Design review of a minibinder against a bacterial carboxymuconolactone decarboxylase-like domain-containing protein

Target sequence: MSYDIDEEKMAAGAAIVEKLGLLSKANPSLGDDLRAHTLQALFGTIWTRDGLELQQRSLITLTTLIALNREHELVLHFRGARNLGIDRATIEEVILHVAHYAGWPVAITASGVLDTVWKEMDEEMTQ

Starting binder, 93 residues: DDDDDSDEDLEEAARLFLRFLSNLRFDGIDSYRDLFREFARDLAAKIGRDNARDIVRALRGIVRDAERRARRNGRLSFLETLAQFRAYRDSVR

A model of the two together, with the target as the first chain:
Amino acid sequence: MSYDIDEEKMAAGAAIVEKLGLLSKANPSLGDDLRAHTLQALFGTIWTRDGLELQQRSLITLTTLIALNREHELVLHFRGARNLGIDRATIEEVILHVAHYAGWPVAITASGVLDTVWKEMDEEMTQ
Amino acid sequence: DDDDDSDEDLEEAARLFLRFLSNLRFDGIDSYRDLFREFARDLAAKIGRDNARDIVRALRGIVRDAERRARRNGRLSFLETLAQFRAYRDSVR
């Protein structure tokens, strides 16, 4: 699949990515088109829709990543959730809820990743 | 007379530059020299070496400034870099 570059959608996607603070050293094997598609379609078109608030979209994203056991992406989106003002207690409720639908092992993994990310972000704030 | 071709060249440069910025964000700031070389090559192939020359020179300066800011701030600012490109594009229309 190849999308033409839409300058305004790319800018809108970059603005969402900046709000989330997504610092990504992405896999170099991703093609240029998939990278551009991520910015303009995912972040620039979907994340900008009115039907859900950014925080709601973040929690949906976390739920999906927890259930699929996507640890590397969880690091990015736990940081994104914190940058959007979602507190740890809310994320812990999401993990508990998902444990009963997607299983204990993915929830235990997510809880460990959350703890690591929160500690790292707390350390960044003191330095 | 040449203004229509220059506008099309600038819009092609915008599309390629946005791909460059996307790739730079994903690959990280240390890749900027290799990625910019690819951008310049692709632009010259699409609009001709002579037509690309001034655009590449201006964008090299913009990208060097973006690299310095990224190293100082710990992150690439896509939007600030795009704004500098837009200012350049407006200045040459």

The site lay mainly on two target helices and the loop between them. One helix offered the acidic Glu7, Glu8 and Glu18 around a nonpolar strip of Met10, Ala11, Ala14 and Ala15, with Ile5 just ahead of it. The other offered the charged Asp32 and Arg35 beside Ala36, Thr38 and Leu39. The starting binder, which served as the first lead, met this surface with its helices 1 and 4. Nothing was measured at the bench; all structures and effects on binding were computed predictions.

Candidate 1. With Arg86→Trp in helix 4, the binder's predicted hold on the target loosened sharply. The arginine had rested against target Glu7 and formed salt bridges with Glu7 and Glu8. The variant could not be placed reliably, so its contacts were unknown, but a bulky, neutral ring was probably a poor partner for these carboxylates. The starting design remained the current lead.

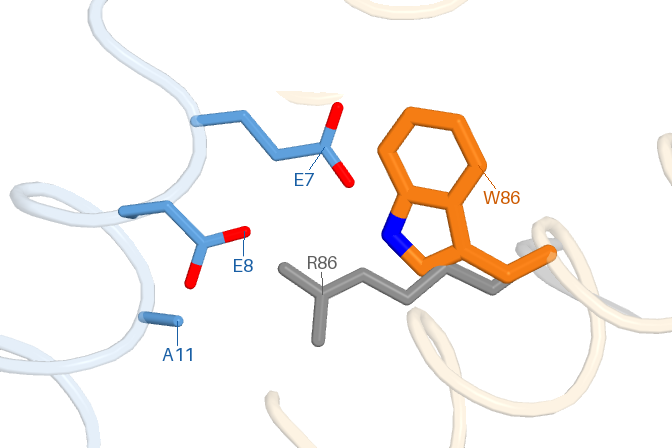
Arg86→Trp laid onto the earlier design's pose, with the old side chain in gray, the new one in orange, and target Glu7, Glu8 and Ala11 in blue. Throughout, dashed lines are the polar contacts of just the one model drawn; the text follows the consensus of the predictions, so the two can differ.

Candidate 2. The helix 1 mutation Asn23→Asp in the binder greatly weakened predicted binding. The asparagine had hydrogen-bonded to target Asp32 and Arg35, a task suited to an amide that can both donate and accept. No dependable binding mode emerged for the aspartate variant. Losing the donor and bringing a negative charge near Asp32 plausibly outweighed any attraction to Arg35. The mutation was dropped.

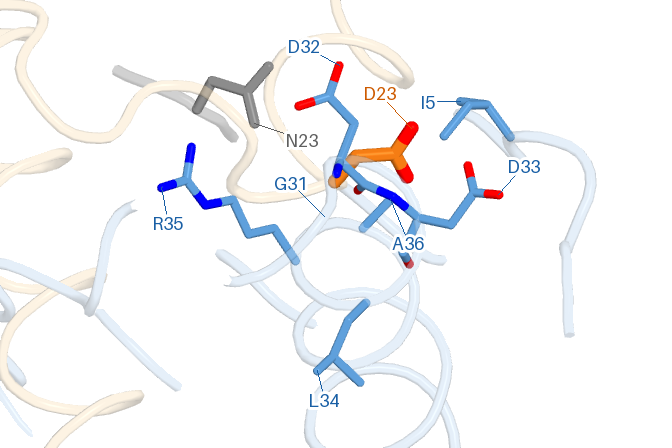
Asn23→Asp superimposed on the earlier design's pose, near target Asp32, Asp33, Arg35 and Ala36.

Candidate 3. Arg25→Asn + Leu79→Trp, when placed in the current lead, shifted modelled binding very unfavorably. Arg25 in helix 1 had touched target Val17 and hydrogen-bonded to the backbone of target Leu22, while Leu79 in helix 4 had covered target Ala11, Ala14 and Ala15. Tryptophan may have been too large for that close fit, but the variant's position was uncertain and neither mutation was tested alone. Neither was kept.

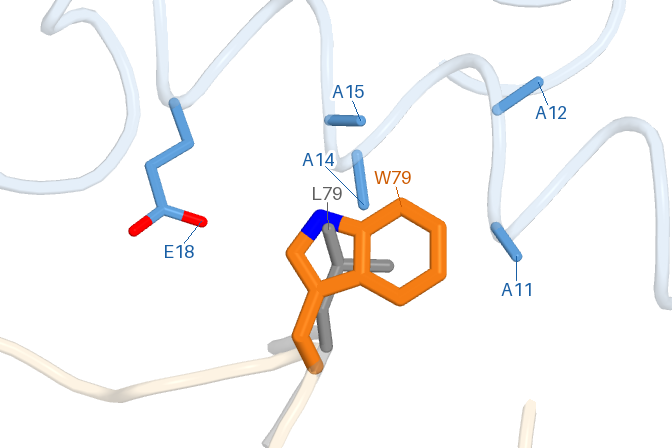
Leu79→Trp beside target Ala11, Ala12, Ala14, Ala15 and Glu18.

Candidate 4. Swapping in Asp27→Asn on helix 1 left the design a much weaker binder in the prediction. The aspartate had formed a salt bridge with target Arg35, and the variant gave no trustworthy complex. Because asparagine has nearly the same shape, the missing charge was the likeliest cause. Asp27 stayed.

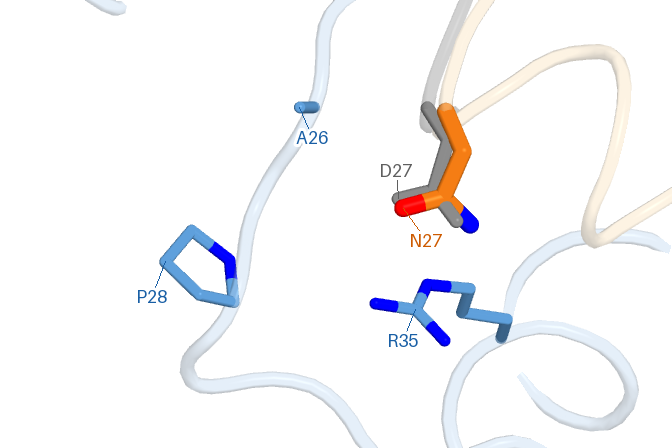
Asp27→Asn with target Ala26, Pro28 and Arg35.

Candidate 5. The computed outcome of Leu18→Gln was a severely destabilized complex. This helix 1 leucine had nestled against target Ile5, Glu7 and Met10. The glutamine's contacts could not be established, but burying an amide in such largely nonpolar surroundings would be expected to cost hydrogen bonds to water with little in return. The current lead was unchanged.

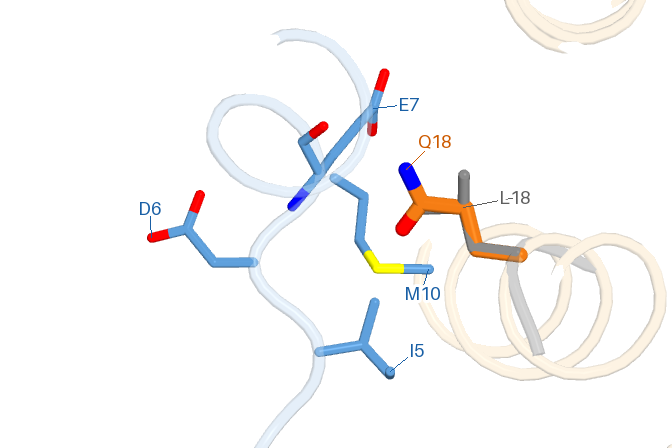
Leu18→Gln overlaid on the earlier design's pose, among target Ile5, Asp6, Glu7 and Met10.

Candidate 6. With Ala14→Asp in helix 1, the binder's modelled grip became far looser. Binder Ala14 had only grazed target Glu7, and the variant had no well-defined placement. Repulsion between the new carboxylate and Glu7 was a reasonable explanation, since even a position that contributes little can be sensitive to charge. The alanine was retained.

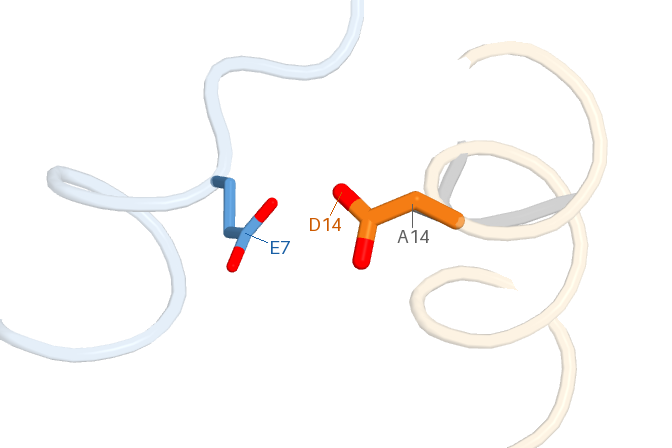
Binder Ala14→Asp laid onto the earlier design's pose, next to target Glu7.

Candidate 7. The helix 1 mutation Arg25→Leu in the binder strengthened predicted binding. The arginine's contact with target Val17 and its hydrogen bond to the target Leu22 backbone gave way to packing against target Leu39. A compact hydrophobic side chain apparently suited this nonpolar part of the site better than a long, charged one. This candidate became the current lead.

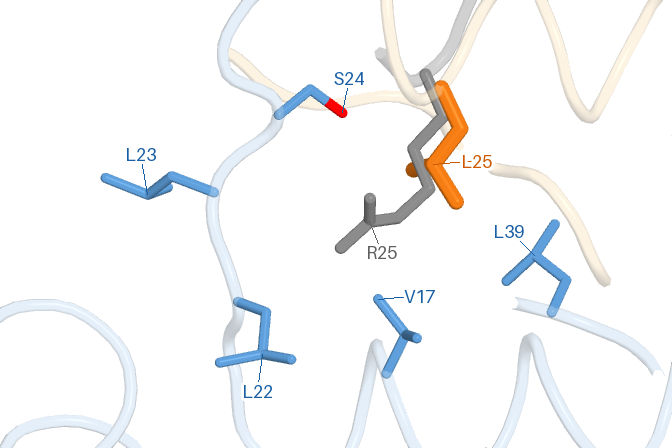
Arg25→Leu among target Val17, Leu22, Leu23, Ser24 and Leu39.

Candidate 8. Phe78→His, introduced into helix 4 of the current lead, moved computed binding steeply for the worse. The phenyl ring had lain against target Ala14, and the variant's arrangement was too uncertain to interpret. Histidine is also aromatic, but its smaller, more polar ring probably made a poorer cover for the nonpolar strip. The mutation was discarded.

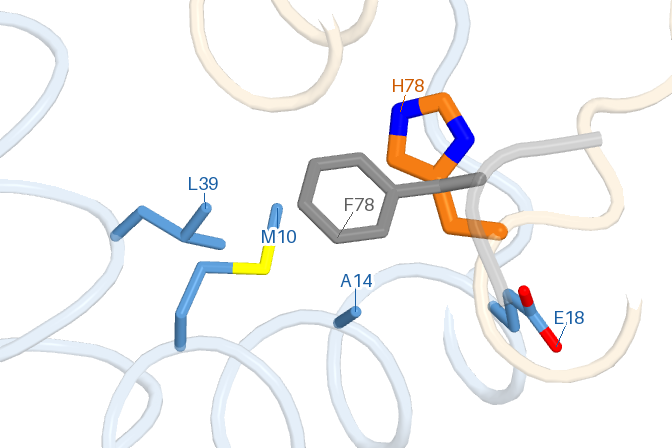
Phe78→His with target Met10, Ala14, Glu18 and Leu39.

Candidate 9. Swapping in Arg19→Pro + Leu25→Glu, both in helix 1, was predicted to leave a far weaker binder. Arg19 had hydrogen-bonded to the backbone of target Tyr3, leaned on Asp32 and formed a salt bridge with Asp33, while Leu25 had met target Leu39. No reliable complex was obtained. Proline could have distorted the helix as well as removing the arginine's contacts, and glutamate could have put a charge against a hydrophobic surface. Their effects could not be separated, and both were dropped.

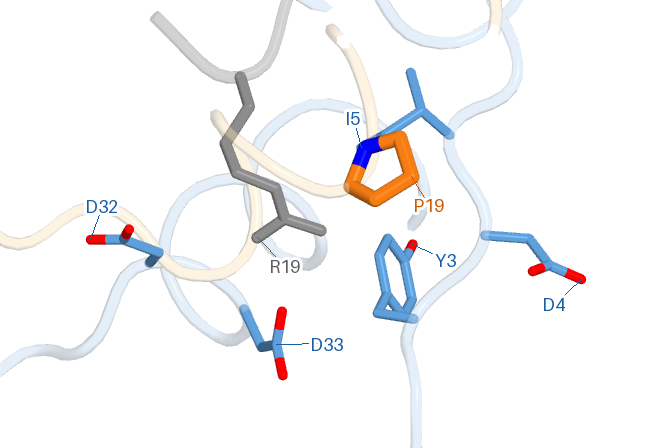
Arg19→Pro superimposed on the earlier design's pose, near target Tyr3, Asp4, Ile5, Asp32 and Asp33.

Candidate 10. The modelled outcome of Arg86→Tyr + Arg89→Tyr was a strongly destabilized complex. On helix 4, Arg86 had made salt bridges with target Glu7 and Glu8, and Arg89 with Glu7. Where the tyrosines would sit remained unresolved. The loss of positive charge facing this acidic patch was a likely cause, consistent with candidate 1, although the share due to position 89 was unknown. Both arginines stayed.

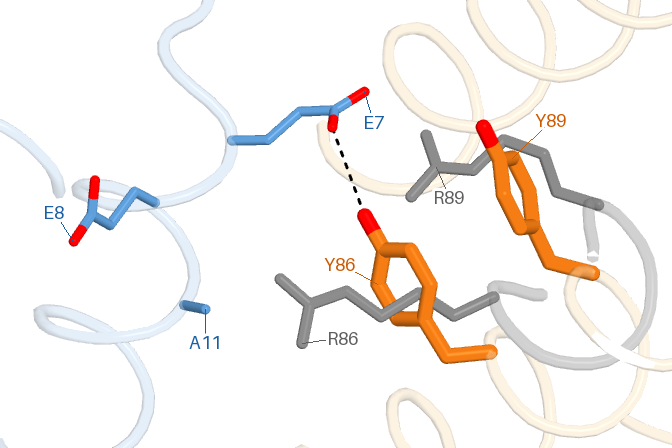
Arg86→Tyr + Arg89→Tyr with target Glu7, Glu8 and Ala11.

Candidate 11. With Leu76→Phe in a binder loop, the predicted hold on the target tightened. Old and new side chains alike only brushed target Glu18, so direct contacts did not explain the gain. Elsewhere, binder Phe78 gained packing against target Met10 and a backbone hydrogen bond to Glu18. Binder Arg19 traded packing on target Asp32 for Ile5, and binder Glu11 no longer sat close to the like-charged target Glu7. A small resettling of the interface may have been responsible. Phe76 joined Leu25 in the current lead.

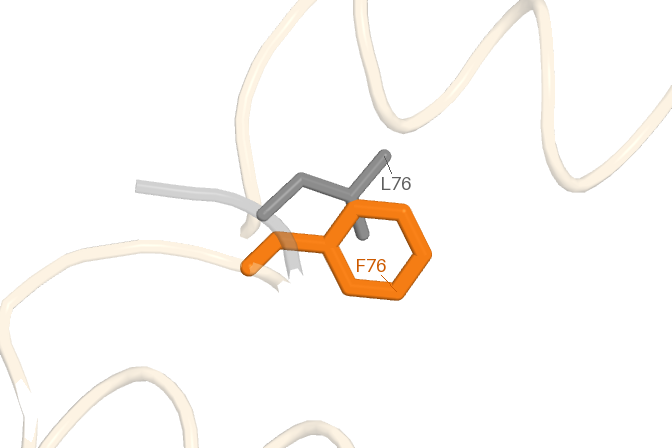
Leu76→Phe, with no target residue near enough to be drawn.

Candidate 12. The paired helix 1 mutations Arg15→Lys + Ser22→Met strengthened the binder's computed binding. Lys15 kept only a glancing contact with target Ile5, against which the arginine had packed. Ser22 had scarcely reached target Met10, Arg35, Ala36 and Leu39, whereas methionine packed against all of them and Asp32. The salt bridge from binder Arg19 also moved from target Asp33 to Asp32. Filling the space between the target helices was a plausible source of the gain, but neither mutation was isolated. Both were carried into the current lead.

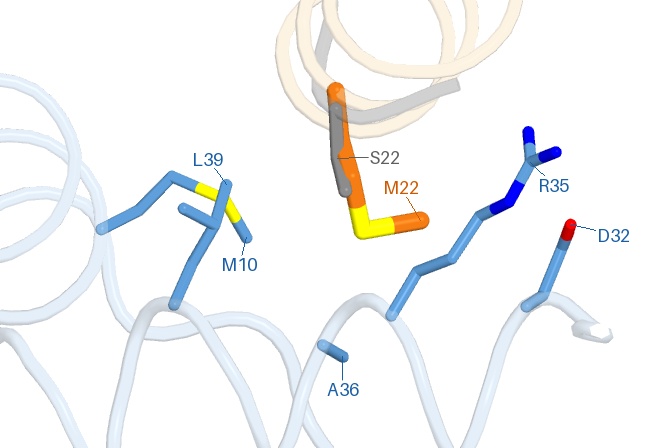
Ser22→Met among target Met10, Asp32, Arg35, Ala36 and Leu39.

Candidate 13. Asp27→Asn, when placed in this newer lead, shifted predicted binding unfavorably. The salt bridge to target Arg35 became a hydrogen bond, and binder Arg19 regained its salt bridge with target Asp33 without making up the difference. The penalty was smaller than in candidate 4, perhaps because the rest of the interface now gave more support, but both results pointed to the value of the negative charge. The aspartate was kept.

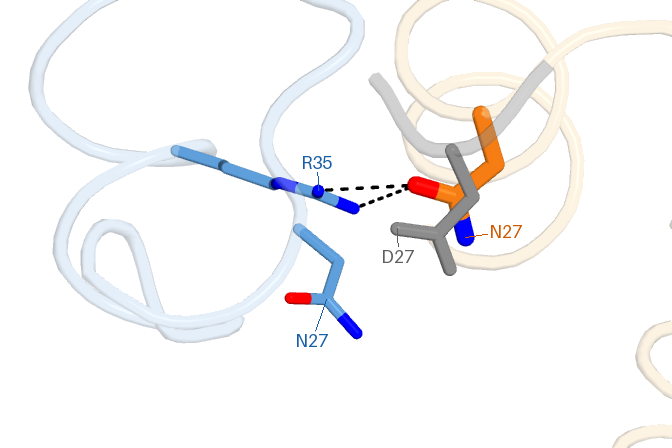
Binder Asp27→Asn beside the target's Arg35 and the target's own Asn27.

Candidate 14. Swapping in Arg86→Leu on helix 4 left the design a weaker binder as modelled. The salt bridges with target Glu7 and Glu8 disappeared, and leucine made only marginal contact with Glu7. Since an aliphatic replacement also lost ground, aromatic bulk alone seemed unlikely to explain the results at this position; lost charge was the common feature. The current lead stood.

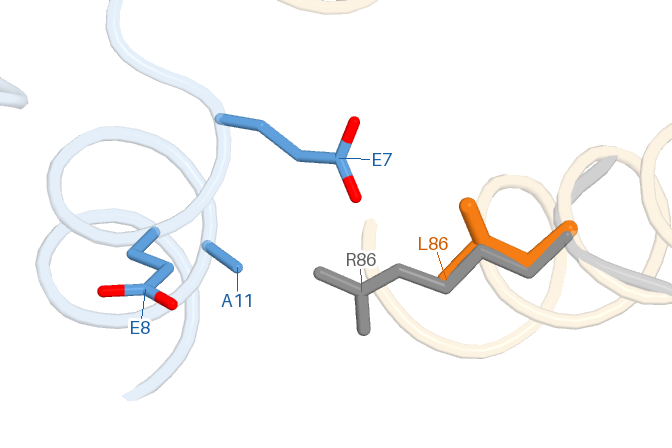
Arg86→Leu opposite target Glu7, Glu8 and Ala11.

Candidate 15. The predicted outcome of Leu18→Gln, now on the updated lead, was again a greatly destabilized complex. Glutamine still lay against target Ile5, Glu7 and Met10, and binder Leu25 and Phe26 even gained contact with target Leu23. The contacts alone therefore did not account for the loss. The cost of burying a polar group, even among the same neighbors, was the more likely reason. The mutation was not adopted.

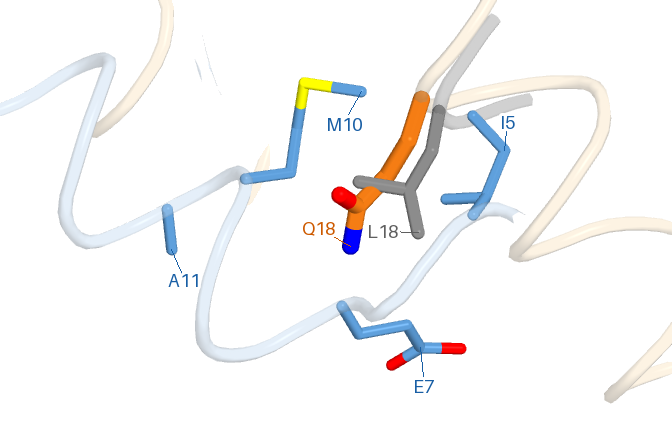
Leu18→Gln with target Ile5, Glu7, Met10 and Ala11.

Candidate 16. With Leu18→Lys + Asp27→Glu in helix 1, the binder's computed hold loosened greatly. Lysine kept the leucine's target neighbors, Ile5, Glu7 and Met10, while glutamate preserved the salt bridge to target Arg35 and also packed against it. Binder Met22 exchanged target Met10 for Ile5, and binder Arg86 lost its salt bridge to target Glu8. A partly buried charge at position 18 would fit the glutamine results, but a cost from the longer acid at position 27 could not be excluded. Neither was kept.

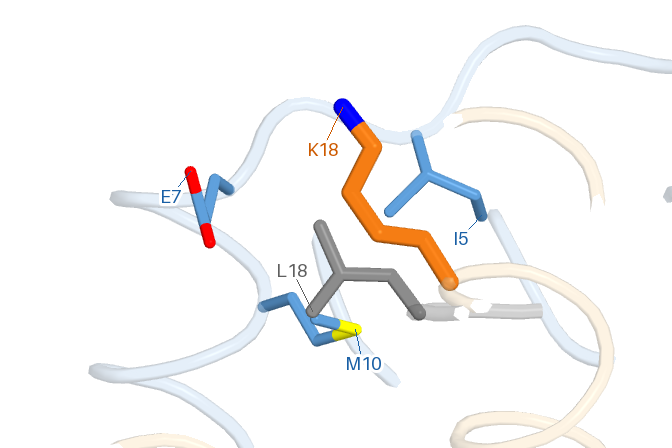
Leu18→Lys among target Ile5, Glu7 and Met10.

The best design overall was candidate 12, which carried Arg15→Lys + Ser22→Met + Arg25→Leu + Leu76→Phe. It was predicted to bind far better than the starting design, and its interface was modelled with confidence.

Final sequence: DDDDDSDEDLEEAAKLFLRFLMNLLFDGIDSYRDLFREFARDLAAKIGRDNARDIVRALRGIVRDAERRARRNGRFSFLETLAQFRAYRDSVR

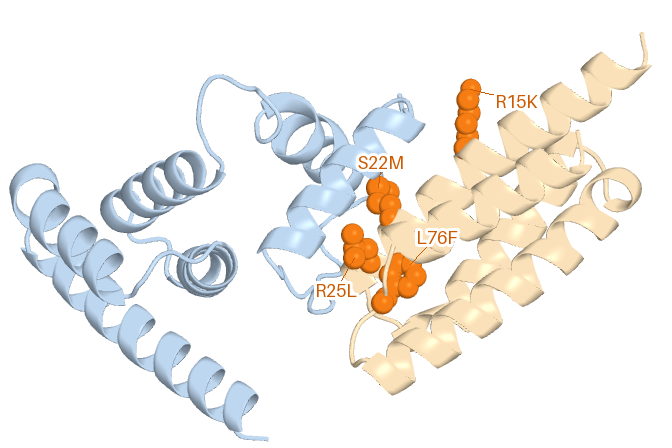
The whole final complex, with the target in pale blue, the binder in pale orange, and the side chains that differ from the start as orange spheres.

The predictions favored a hydrophobic center on the binder. Leu18 covered target Ile5 and Met10, Met22 reached between the target helices, and Leu25 and Phe26 met target Leu39. From helix 4, Phe78, Leu79 and Leu82 covered the target strip from Met10 to Ala15. Backbone hydrogen bonds tied binder positions 25 and 26 to target Ser24, and 78 and 79 to target Glu18. Single mutations supported leucine at 18 and 25 and phenylalanine at 78. Met22 was favored only in company with Lys15, and Phe76 seemed to help indirectly.

Around that center, the predictions favored matched polar partners: an amide at binder position 23 for target Asp32 and Arg35, an acid at 27 for Arg35, and arginine at 86 for Glu7 and Glu8. Binder Arg19 and Arg89 added salt bridges to target Asp32 and Glu7, respectively, though neither was varied alone. The predictions argued against polar replacements at binder positions 18 and 78, aspartate at 14 or 23 beside the target's own acids, and removing the charge at 27 or 86. Proline at 19 and tryptophan at 79 remained suspect, having appeared only in unfavorable pairs.